# Reading a minibinder's interface with Peptidase M15

A protein surface that mixes oily side chains with charged ones poses a chemical problem: how can a partner shield the oily groups from water without stranding a charge or setting like charges together? An 81-residue minibinder faces such a site on Peptidase M15 from Prevotella.

Target sequence: MAKNTNEKTYLTPHFTLEEMTRTDEKLGYVDNLRQTQPDEQVTENLTRVCQWLEMLRQRWNEQYGEGNDPVIINSAFRCKELNRLVGGCTTSNHLTGCAADLRVMGKEQLLRYVVLLLDISDEMHQDFDELLMERNTRGYWLHFAVRPKNNRRKISLLNVI

Starting binder: GEEETRRAIAELLEAGAAIEAKLDAALASGNSTPEEIDALMDEALEVFRDPGVDSEELYAEQYMFAKILKKLAVLLPDQNR

Backbone model:
């Protein structure tokens, strides 16, 4: 494909629409379009999430990283059919582009990401909606969510079975 | 009701204070093993597990949680050392 020359749709300097809509699940034609080409409101919400992730990325590299360590996105926006396939709840922040699941390398990076996001929230005087330390038998990841309004600043540990 | 919620919050704050005291002792000693740090992380994370109360009524807990999480992060070993 001639278009496969590293063109990406950047929501913020280090985060692309493609990675914020990526999935390993197979979707039918219509649902694949809904997933890969979300509407303007979802795109705006994803951009807001990415703005927080840019601040996380910067602070991580200032305190722990090597200057260009990435923040890796396991999952972010999910259209309705994708959310159903992966067992997500009907009120999930993923459905509106307000959430991202972040890959972490063990409990240490998990805690450091959490603290960095808490510092960002405190310094901006802005609440996030969810900061959920999630785990299963294989390990941990960080679920982060921020909405345009009605943010609850929920912090907890969830076992995902 | 309201009394049950206040008691649950008070118990959670008490459990958190106990964890914070253990973290303070570990920080002061500087001699914690990786296994001891891991156990402290598990104990502290268990306190943050779904406290069974509404998030709006958890303001004191959210502040305490942030303080405990910051102390845990200080205990973590430097990856480059």
């Amino acid at each position: 494909m001639a278009k496969n020359t590293n063109e990406k749709t950047y929501l913020t300097p280090h985060f692309t629409l493609e990675e914020m809509t990526r999935t390993d699940e197979k979707l039918g034609y219509v649902d694949n379009l809904r997933q890969t080409q979300p509407d303007e409101q979802v795109t705006e919400n994803l951009t807001r999430v990415c703005q927080w992730l840019e601040m996380l990325r910067q602070r991580w590299n200032e305190q722990y990283g090597e200057g260009n360590d990435p923040v890796i996105i396991n999952s972010a926006f999910r259209c309705k059919e994708l959310n159903r396939l992966v067992g997500g709840c009907t009120t999930s922040n993923h459905l509106t582009g307000c959430a991202a699941d972040l890959r972490v390398m063990g409990k240490e990076q998990l805690l450091r990401y959490v603290v960095l996001l808490l510092d960002i929230s405190d310094e901006m005087h802005q609440d996030f909606d969810e900061l959920l330390m999630e785990r299963n038998t294989r390990g941990y990841w960080l679920h982060f969510a921020v909405r345009p309004k009605n943010n609850r600043r929920k912090i907890s540990l969830l076992n995902v079975i | 009701g309201e009394e049950e919620t206040r008691r649950a919050i008070a118990e959670l704050l008490e459990a958190g204070a106990a964890i914070e005291a253990k973290l303070d002792a570990a920080l002061a000693s500087g001699n914690s093993t990786p296994e001891e740090i891991d156990a402290l992380m598990d104990e502290a994370l268990e306190v943050f597990r779904d406290p069974g109360v509404d998030s709006e009524e958890l303001y004191a807990e959210q502040y305490m949680f942030a303080k405990i999480l910051k102390k845990l992060a200080v205990l973590l070993p430097d990856q480059n050392r």

Every structure and outcome here is a computer's prediction, with no laboratory measurement behind it. Each variant is compared with the template, the leading design at that point. Edits are always to the binder, and the residues they touch are the target's.

## 1. E46D/Y59R/K70F

Problem: Binder E46 grazes target R135, Y59 has no lasting partner, and K70 touches V115 while forming salt bridges with D119 and D122. What does E46D/Y59R/K70F do?

Solution: The modelled interface deteriorates. Neither D46 nor R59 finds a partner, and F70 lies against V115, L118 and D119. Losing the salt bridges may cost more than the ring returns here, though the edits cannot be separated.

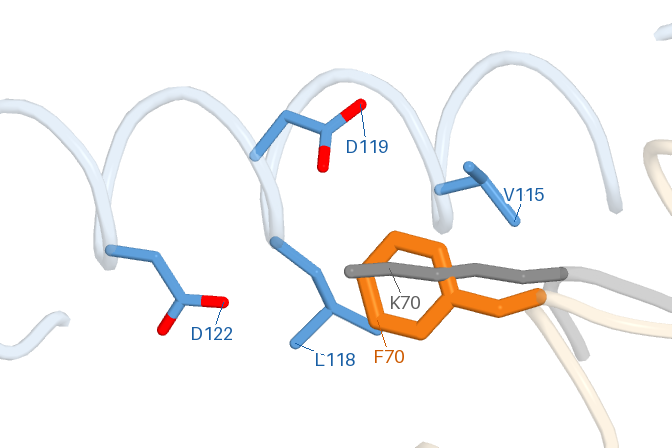
K70F is shown with target V115, L118, D119 and D122, with the old side chain gray, the new one orange and target residues blue. The close-ups each come from a single predicted structure, whose polar contacts are dashed; some don't hold up in repeat predictions, and the text doesn't count them.

## 2. E46D/R49E/Y63D

Problem: Binder E46 only brushes target R135, R49 holds a like charge near that arginine, and Y63 makes no stable contact. How does E46D/R49E/Y63D fare?

Solution: The modelled interface improves, and this variant becomes the template. D46 forms a salt bridge with R135, E49 rests on L157 and hydrogen-bonds to N159, and D63 remains unpartnered. D46 made no such bridge in variant 1, so removing the repelling R49 plausibly lets it form.

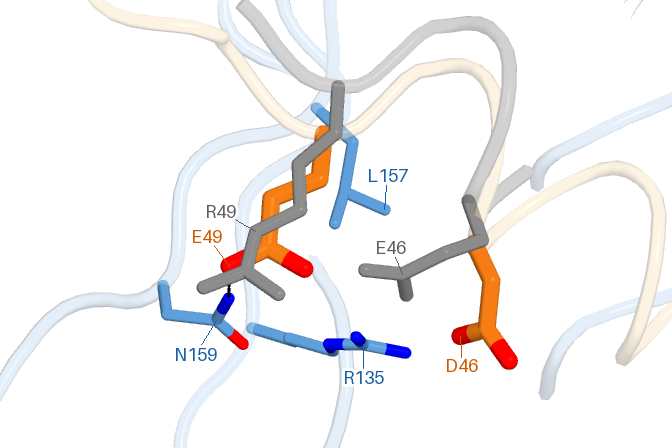
R49E and E46D are shown with target R135, L157 and N159.

## 3. L72E

Problem: Binder L72, in helix 3, leans on target L111. What follows from L72E?

Solution: With this single edit the modelled interface deteriorates. E72 still reaches L111, but a carboxylate beside a leucine probably gives up water without compensation. Binder D38 also ends up near the like-charged target E108.

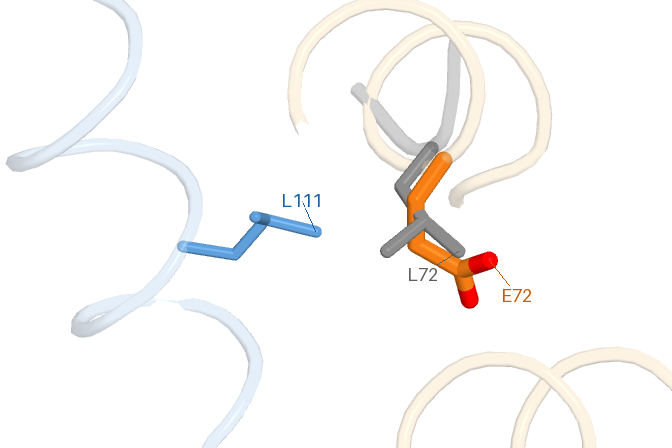
L72E is shown with target L111.

## 4. E49M/P77Y/Q79E

Problem: Binder E49 engages target L157 and N159, P77 touches E108 and makes a backbone hydrogen bond to R112, and Q79 meets Y64. Where does E49M/P77Y/Q79E lead?

Solution: It leads to a poorer modelled interface. M49 keeps L157 but loses the N159 bond, Y77 trades its predecessor's partners for Y64, and E79 disengages. The bridge from binder D46 to R135 also disappears. These polar losses together likely explain the decline.

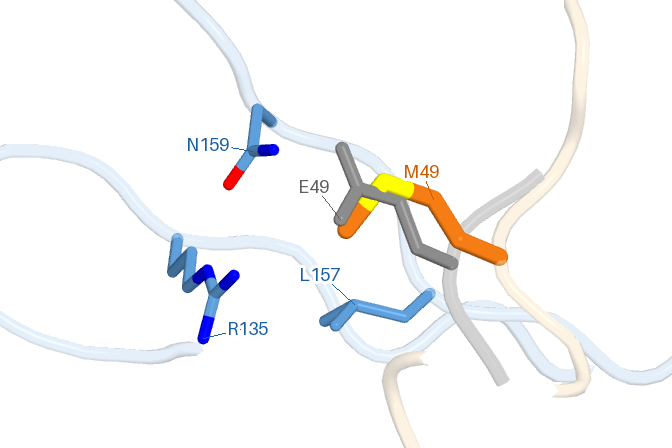
E49M is shown with target R135, L157 and N159.

## 5. Y59R/I68R

Problem: Neither Y59 nor I68, both in binder helix 3, keeps in touch with the target. Does Y59R/I68R matter?

Solution: The modelled interface improves, and both edits enter the template. R59 hydrogen-bonds to the backbone of target R152 and lies along R152 and K154, while R68 has no partner. Binder F48 gains I155 and L157 as Q62 and F65 lose their hold on I155. R59 looks like a useful anchor, but it found nothing in variant 1, so its setting, perhaps including R68, seems to matter.

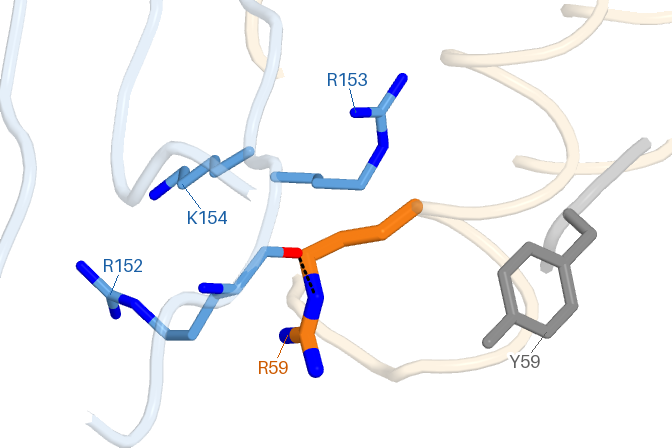
Y59R is shown with target R152, R153 and K154, the old binder laid onto the new pose.

## 6. L45D/R59Y

Problem: Binder L45 nestles among target K107, L110, L111 and Y140, and R59 holds R152 and K154. What becomes of the complex with L45D/R59Y?

Solution: The modelled interface deteriorates severely. The binder can no longer be placed reliably, so no new contacts can be read. Earlier templates tolerated Y59, which makes a charge buried at position 45 the likelier culprit, though it is not tested alone.

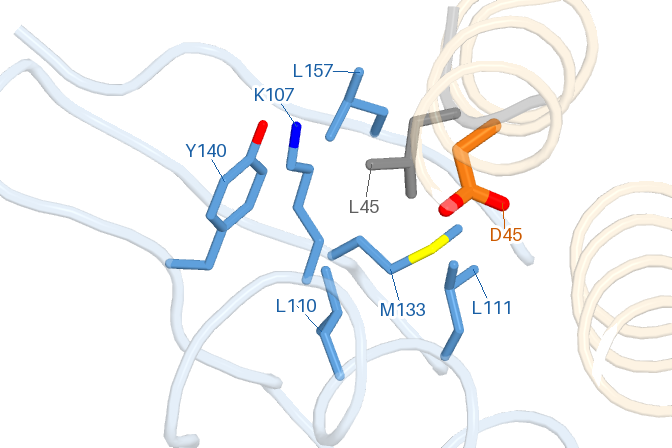
L45D is shown with target K107, L110, L111, M133, Y140 and L157, the variant laid onto the earlier design's pose.

## 7. K70F

Problem: In the current template, binder K70 touches target V115 and pairs with D119. What does K70F do by itself?

Solution: The modelled interface improves greatly, giving a new template. F70 settles against L111, V114 and M133, a hydrophobic patch that plausibly rewards burying a ring. Binder K67 now pairs with D122, and L45 reaches M133, while L69 and L72 leave L111. In variant 1 the same ring lay toward L118 and D119, so its value appears to depend on how the helix sits.

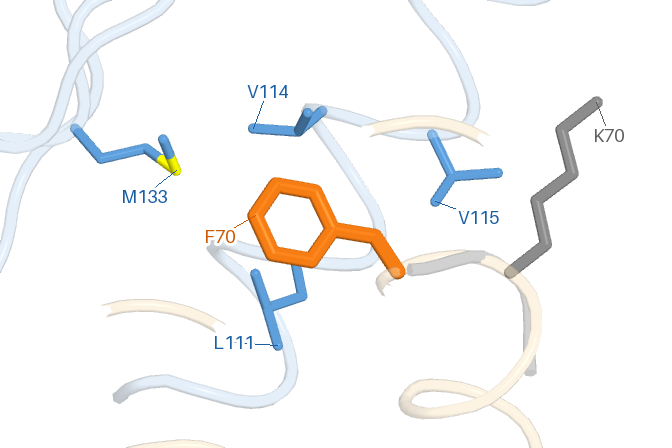
K70F is shown with target L111, V114, V115 and M133, the old binder laid onto the new pose.

## 8. E49A/F70K/P77F

Problem: Binder E49 now pairs with target R135 and touches L157, F70 covers L111, V114 and M133, and P77 meets E108. What is the effect of E49A/F70K/P77F?

Solution: A large deterioration of the modelled interface follows. A49 hardly reaches L157 and has no charge for R135, K70 touches only V115, and F77 stays by E108. Given variant 7, losing the ring at position 70 probably explains much of the damage.

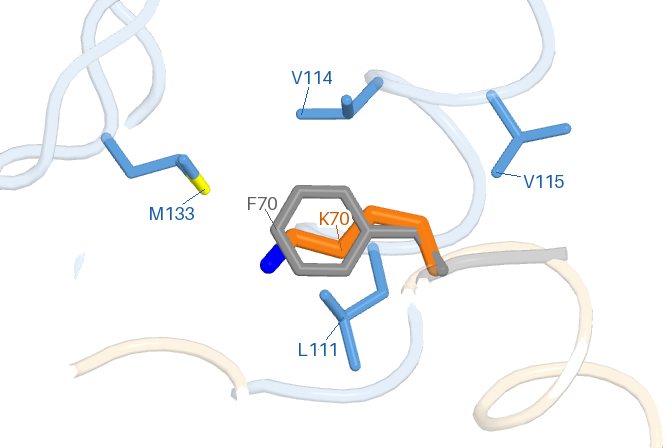
F70K is shown with target L111, V114, V115 and M133.

## 9. D63Q/K67N

Problem: Binder D63 pairs with target R153 and touches I155, while K67 pairs with D122 but sits near the like-charged R153. How does D63Q/K67N compare?

Solution: The modelled interface is essentially unchanged, and the template stays. Q63 hydrogen-bonds to R153's side chain and backbone and keeps I155, while N67 just skims L118 and D122. New hydrogen bonds and relieved repulsion may offset the lost salt bridges.

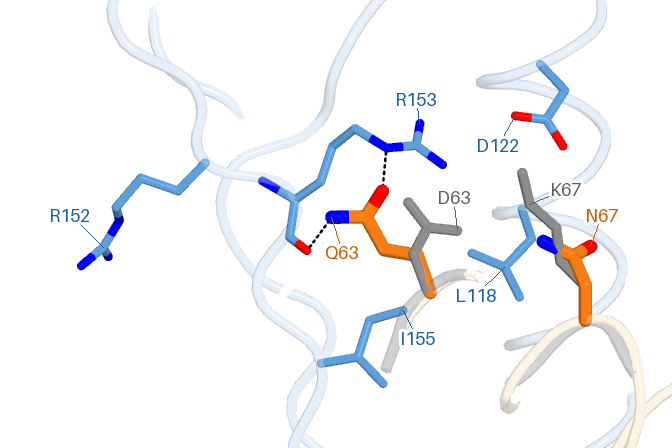
D63Q and K67N are shown with target L118, D122, R152, R153 and I155.

## 10. M41R/A66I

Problem: Binder M41 lies across target K107, E108 and L111, and A66 touches I155. What comes of M41R/A66I?

Solution: Here the modelled interface deteriorates. R41 keeps E108 and L111 but loses K107, and I66 adds V114 and L118. Meanwhile binder L45 and F48 both lose M133. Extra bulk at either edited position may pry helix 2 away from that methionine.

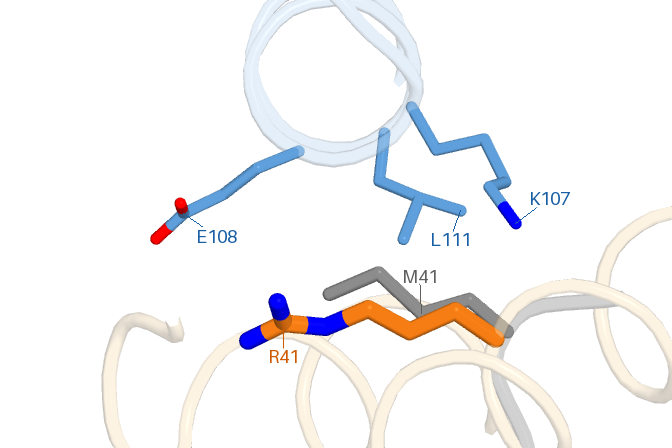
M41R is shown with target K107, E108 and L111.

## 11. D42N

Problem: Binder D42 rests against target K107 and forms a salt bridge with it. What happens when D42N removes the charge?

Solution: The modelled interface holds steady, and the template is retained. N42 stays against K107 and hydrogen-bonds to it, apparently an adequate substitute.

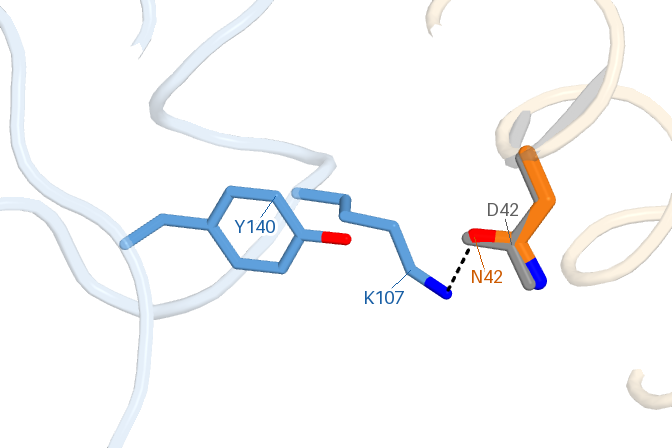
D42N is shown with target K107 and Y140.

## 12. D38S

Problem: Binder D38 also forms a salt bridge with target K107. How does the design respond to D38S?

Solution: Little changes in the modelled interface, so D38 remains. S38 hydrogen-bonds to K107 through both side chain and backbone, although binder L45 slips off L110. With D42 still present, this charge seems dispensable.

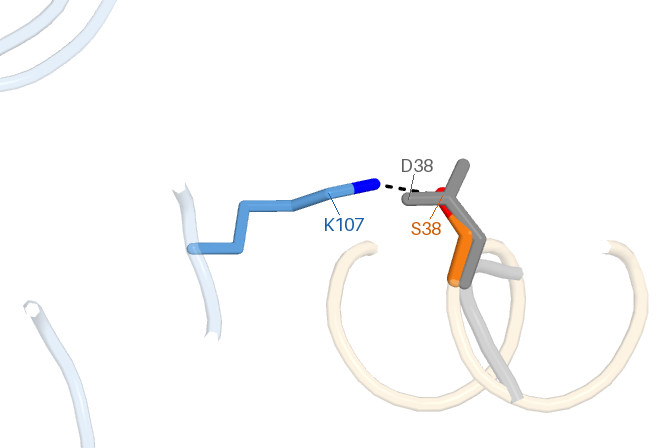
D38S is shown with target K107.

## 13. D42G/D50N

Problem: Binder D42 pairs with target K107, and D50, in a loop, touches L158 and shares a backbone hydrogen bond with L157. What does D42G/D50N bring?

Solution: The modelled interface stays about level, and neither edit is kept. G42 scarcely meets K107, while N50 preserves what D50 did, as expected of a bond between backbones. Binder D38 presumably suffices for K107.

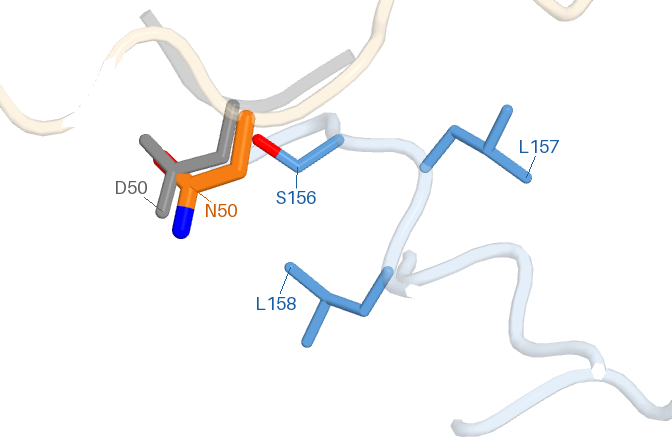
D50N is shown with target S156, L157 and L158.

## 14. A73S

Problem: Binder A73 makes only glancing contact with target L111. What does A73S, which adds a hydroxyl, do?

Solution: The modelled interface deteriorates sharply. S73 touches L111 just as lightly, but binder M41 loses E108 and L111, and L45 loses L110. A hydroxyl may be unwelcome beside this hydrophobic cluster, or serine may weaken the helix; the local contacts do not explain so large an effect.

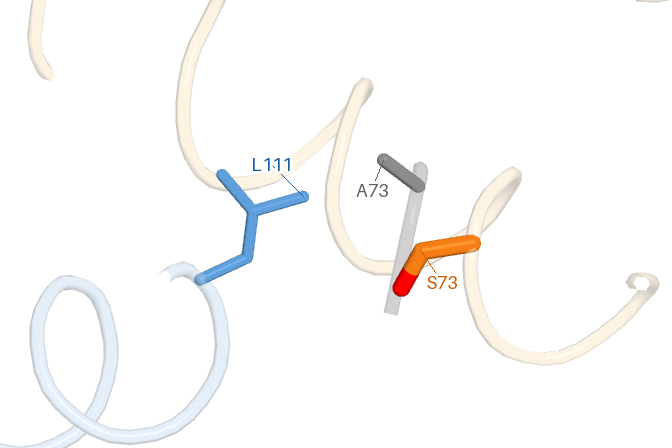
A73S is shown with target L111.

## 15. A66R/F70E

Problem: Binder A66 sits on target I155, and F70 on L111, V114 and M133. What results from A66R/F70E?

Solution: The result is a far poorer modelled interface. The binder shifts, R66 forms salt bridges with D119 and D122, and E70 lies near the like-charged D119. Binder R59 also releases R152. The new bridges seemingly cannot repay the lost hydrophobic burial and added repulsion.

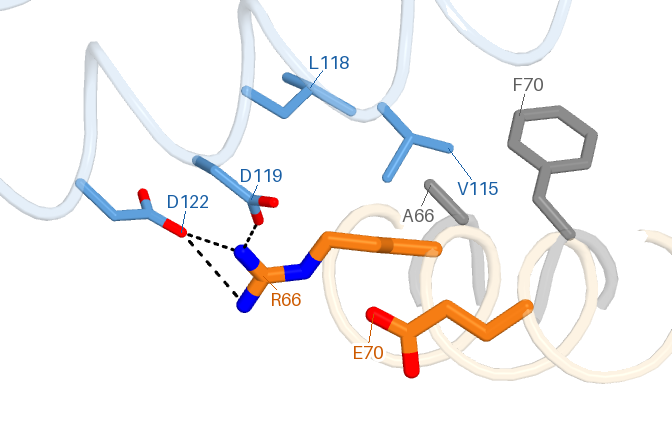
A66R and F70E are shown with target V115, L118, D119 and D122, the old binder laid onto the new pose.

## 16. F70M/K71E

Problem: Binder F70 occupies the patch of target L111, V114 and M133, while K71 touches V115 and pairs with D119. How does F70M/K71E perform?

Solution: The modelled interface deteriorates by a wide margin. M70 meets L111, R112 and V115 but misses V114 and M133, and E71 loses touch with the target. Methionine may fill the patch poorly, and an acid cannot pair with D119; either could be responsible.

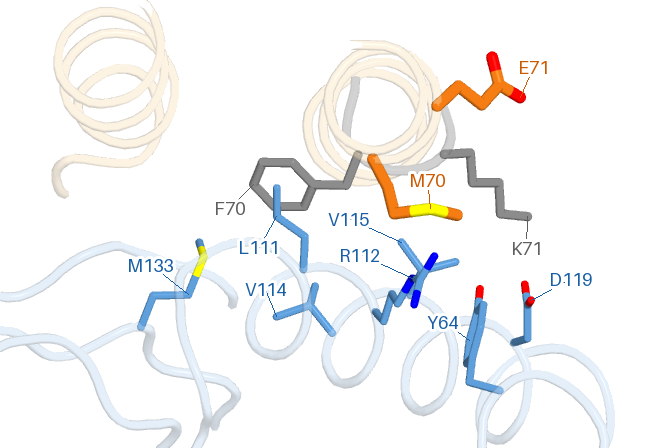
F70M and K71E are shown with target Y64, L111, R112, V114, V115, D119 and M133.

## What this target wants

The best design is variant 7, which carries E46D/R49E/Y59R/Y63D/I68R/K70F. Its interface is predicted with confidence and is far better than the starting model's.

Final binder: GEEETRRAIAELLEAGAAIEAKLDAALASGNSTPEEIDALMDEALDVFEDPGVDSEELRAEQDMFAKRLFKLAVLLPDQNR

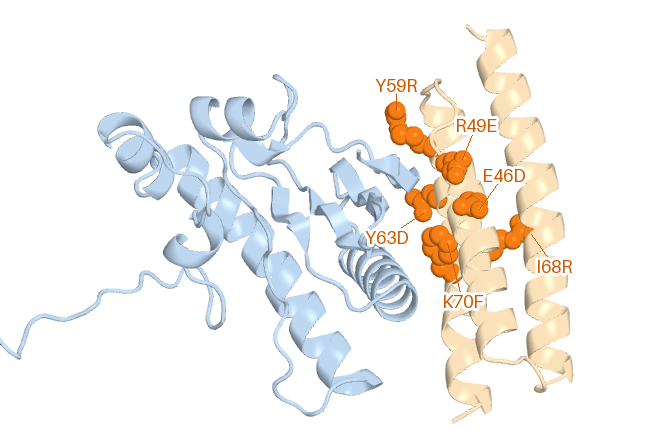
The whole final complex is shown with the target pale blue, the binder pale orange and side chains that differ from the start as orange spheres.

The predictions favor a hydrophobic center. Binder F70 covers target L111, V114 and M133 and has the clearest support from a single edit. Binder M41, L45 and F48 extend the nonpolar surface, and position 73 prefers alanine to serine.

Around that center, the favored design places acids at binder positions 46 and 49 for target R135, arginine at 59 for the R152 backbone, and lysine at 71 for D119, although none is tested alone. The loop at binder positions 48 to 50 bonds to target L157 through its backbone. Binder positions 38 and 42 can each give up their charge, as can 63 and 67 together.

The predictions argue against charges at binder positions 45, 70 and 72, a positive residue at 49 beside target R135, and extra bulk at 41 and 66 together. Above all, they disfavor trading the hydrophobic center for salt bridges at its edge.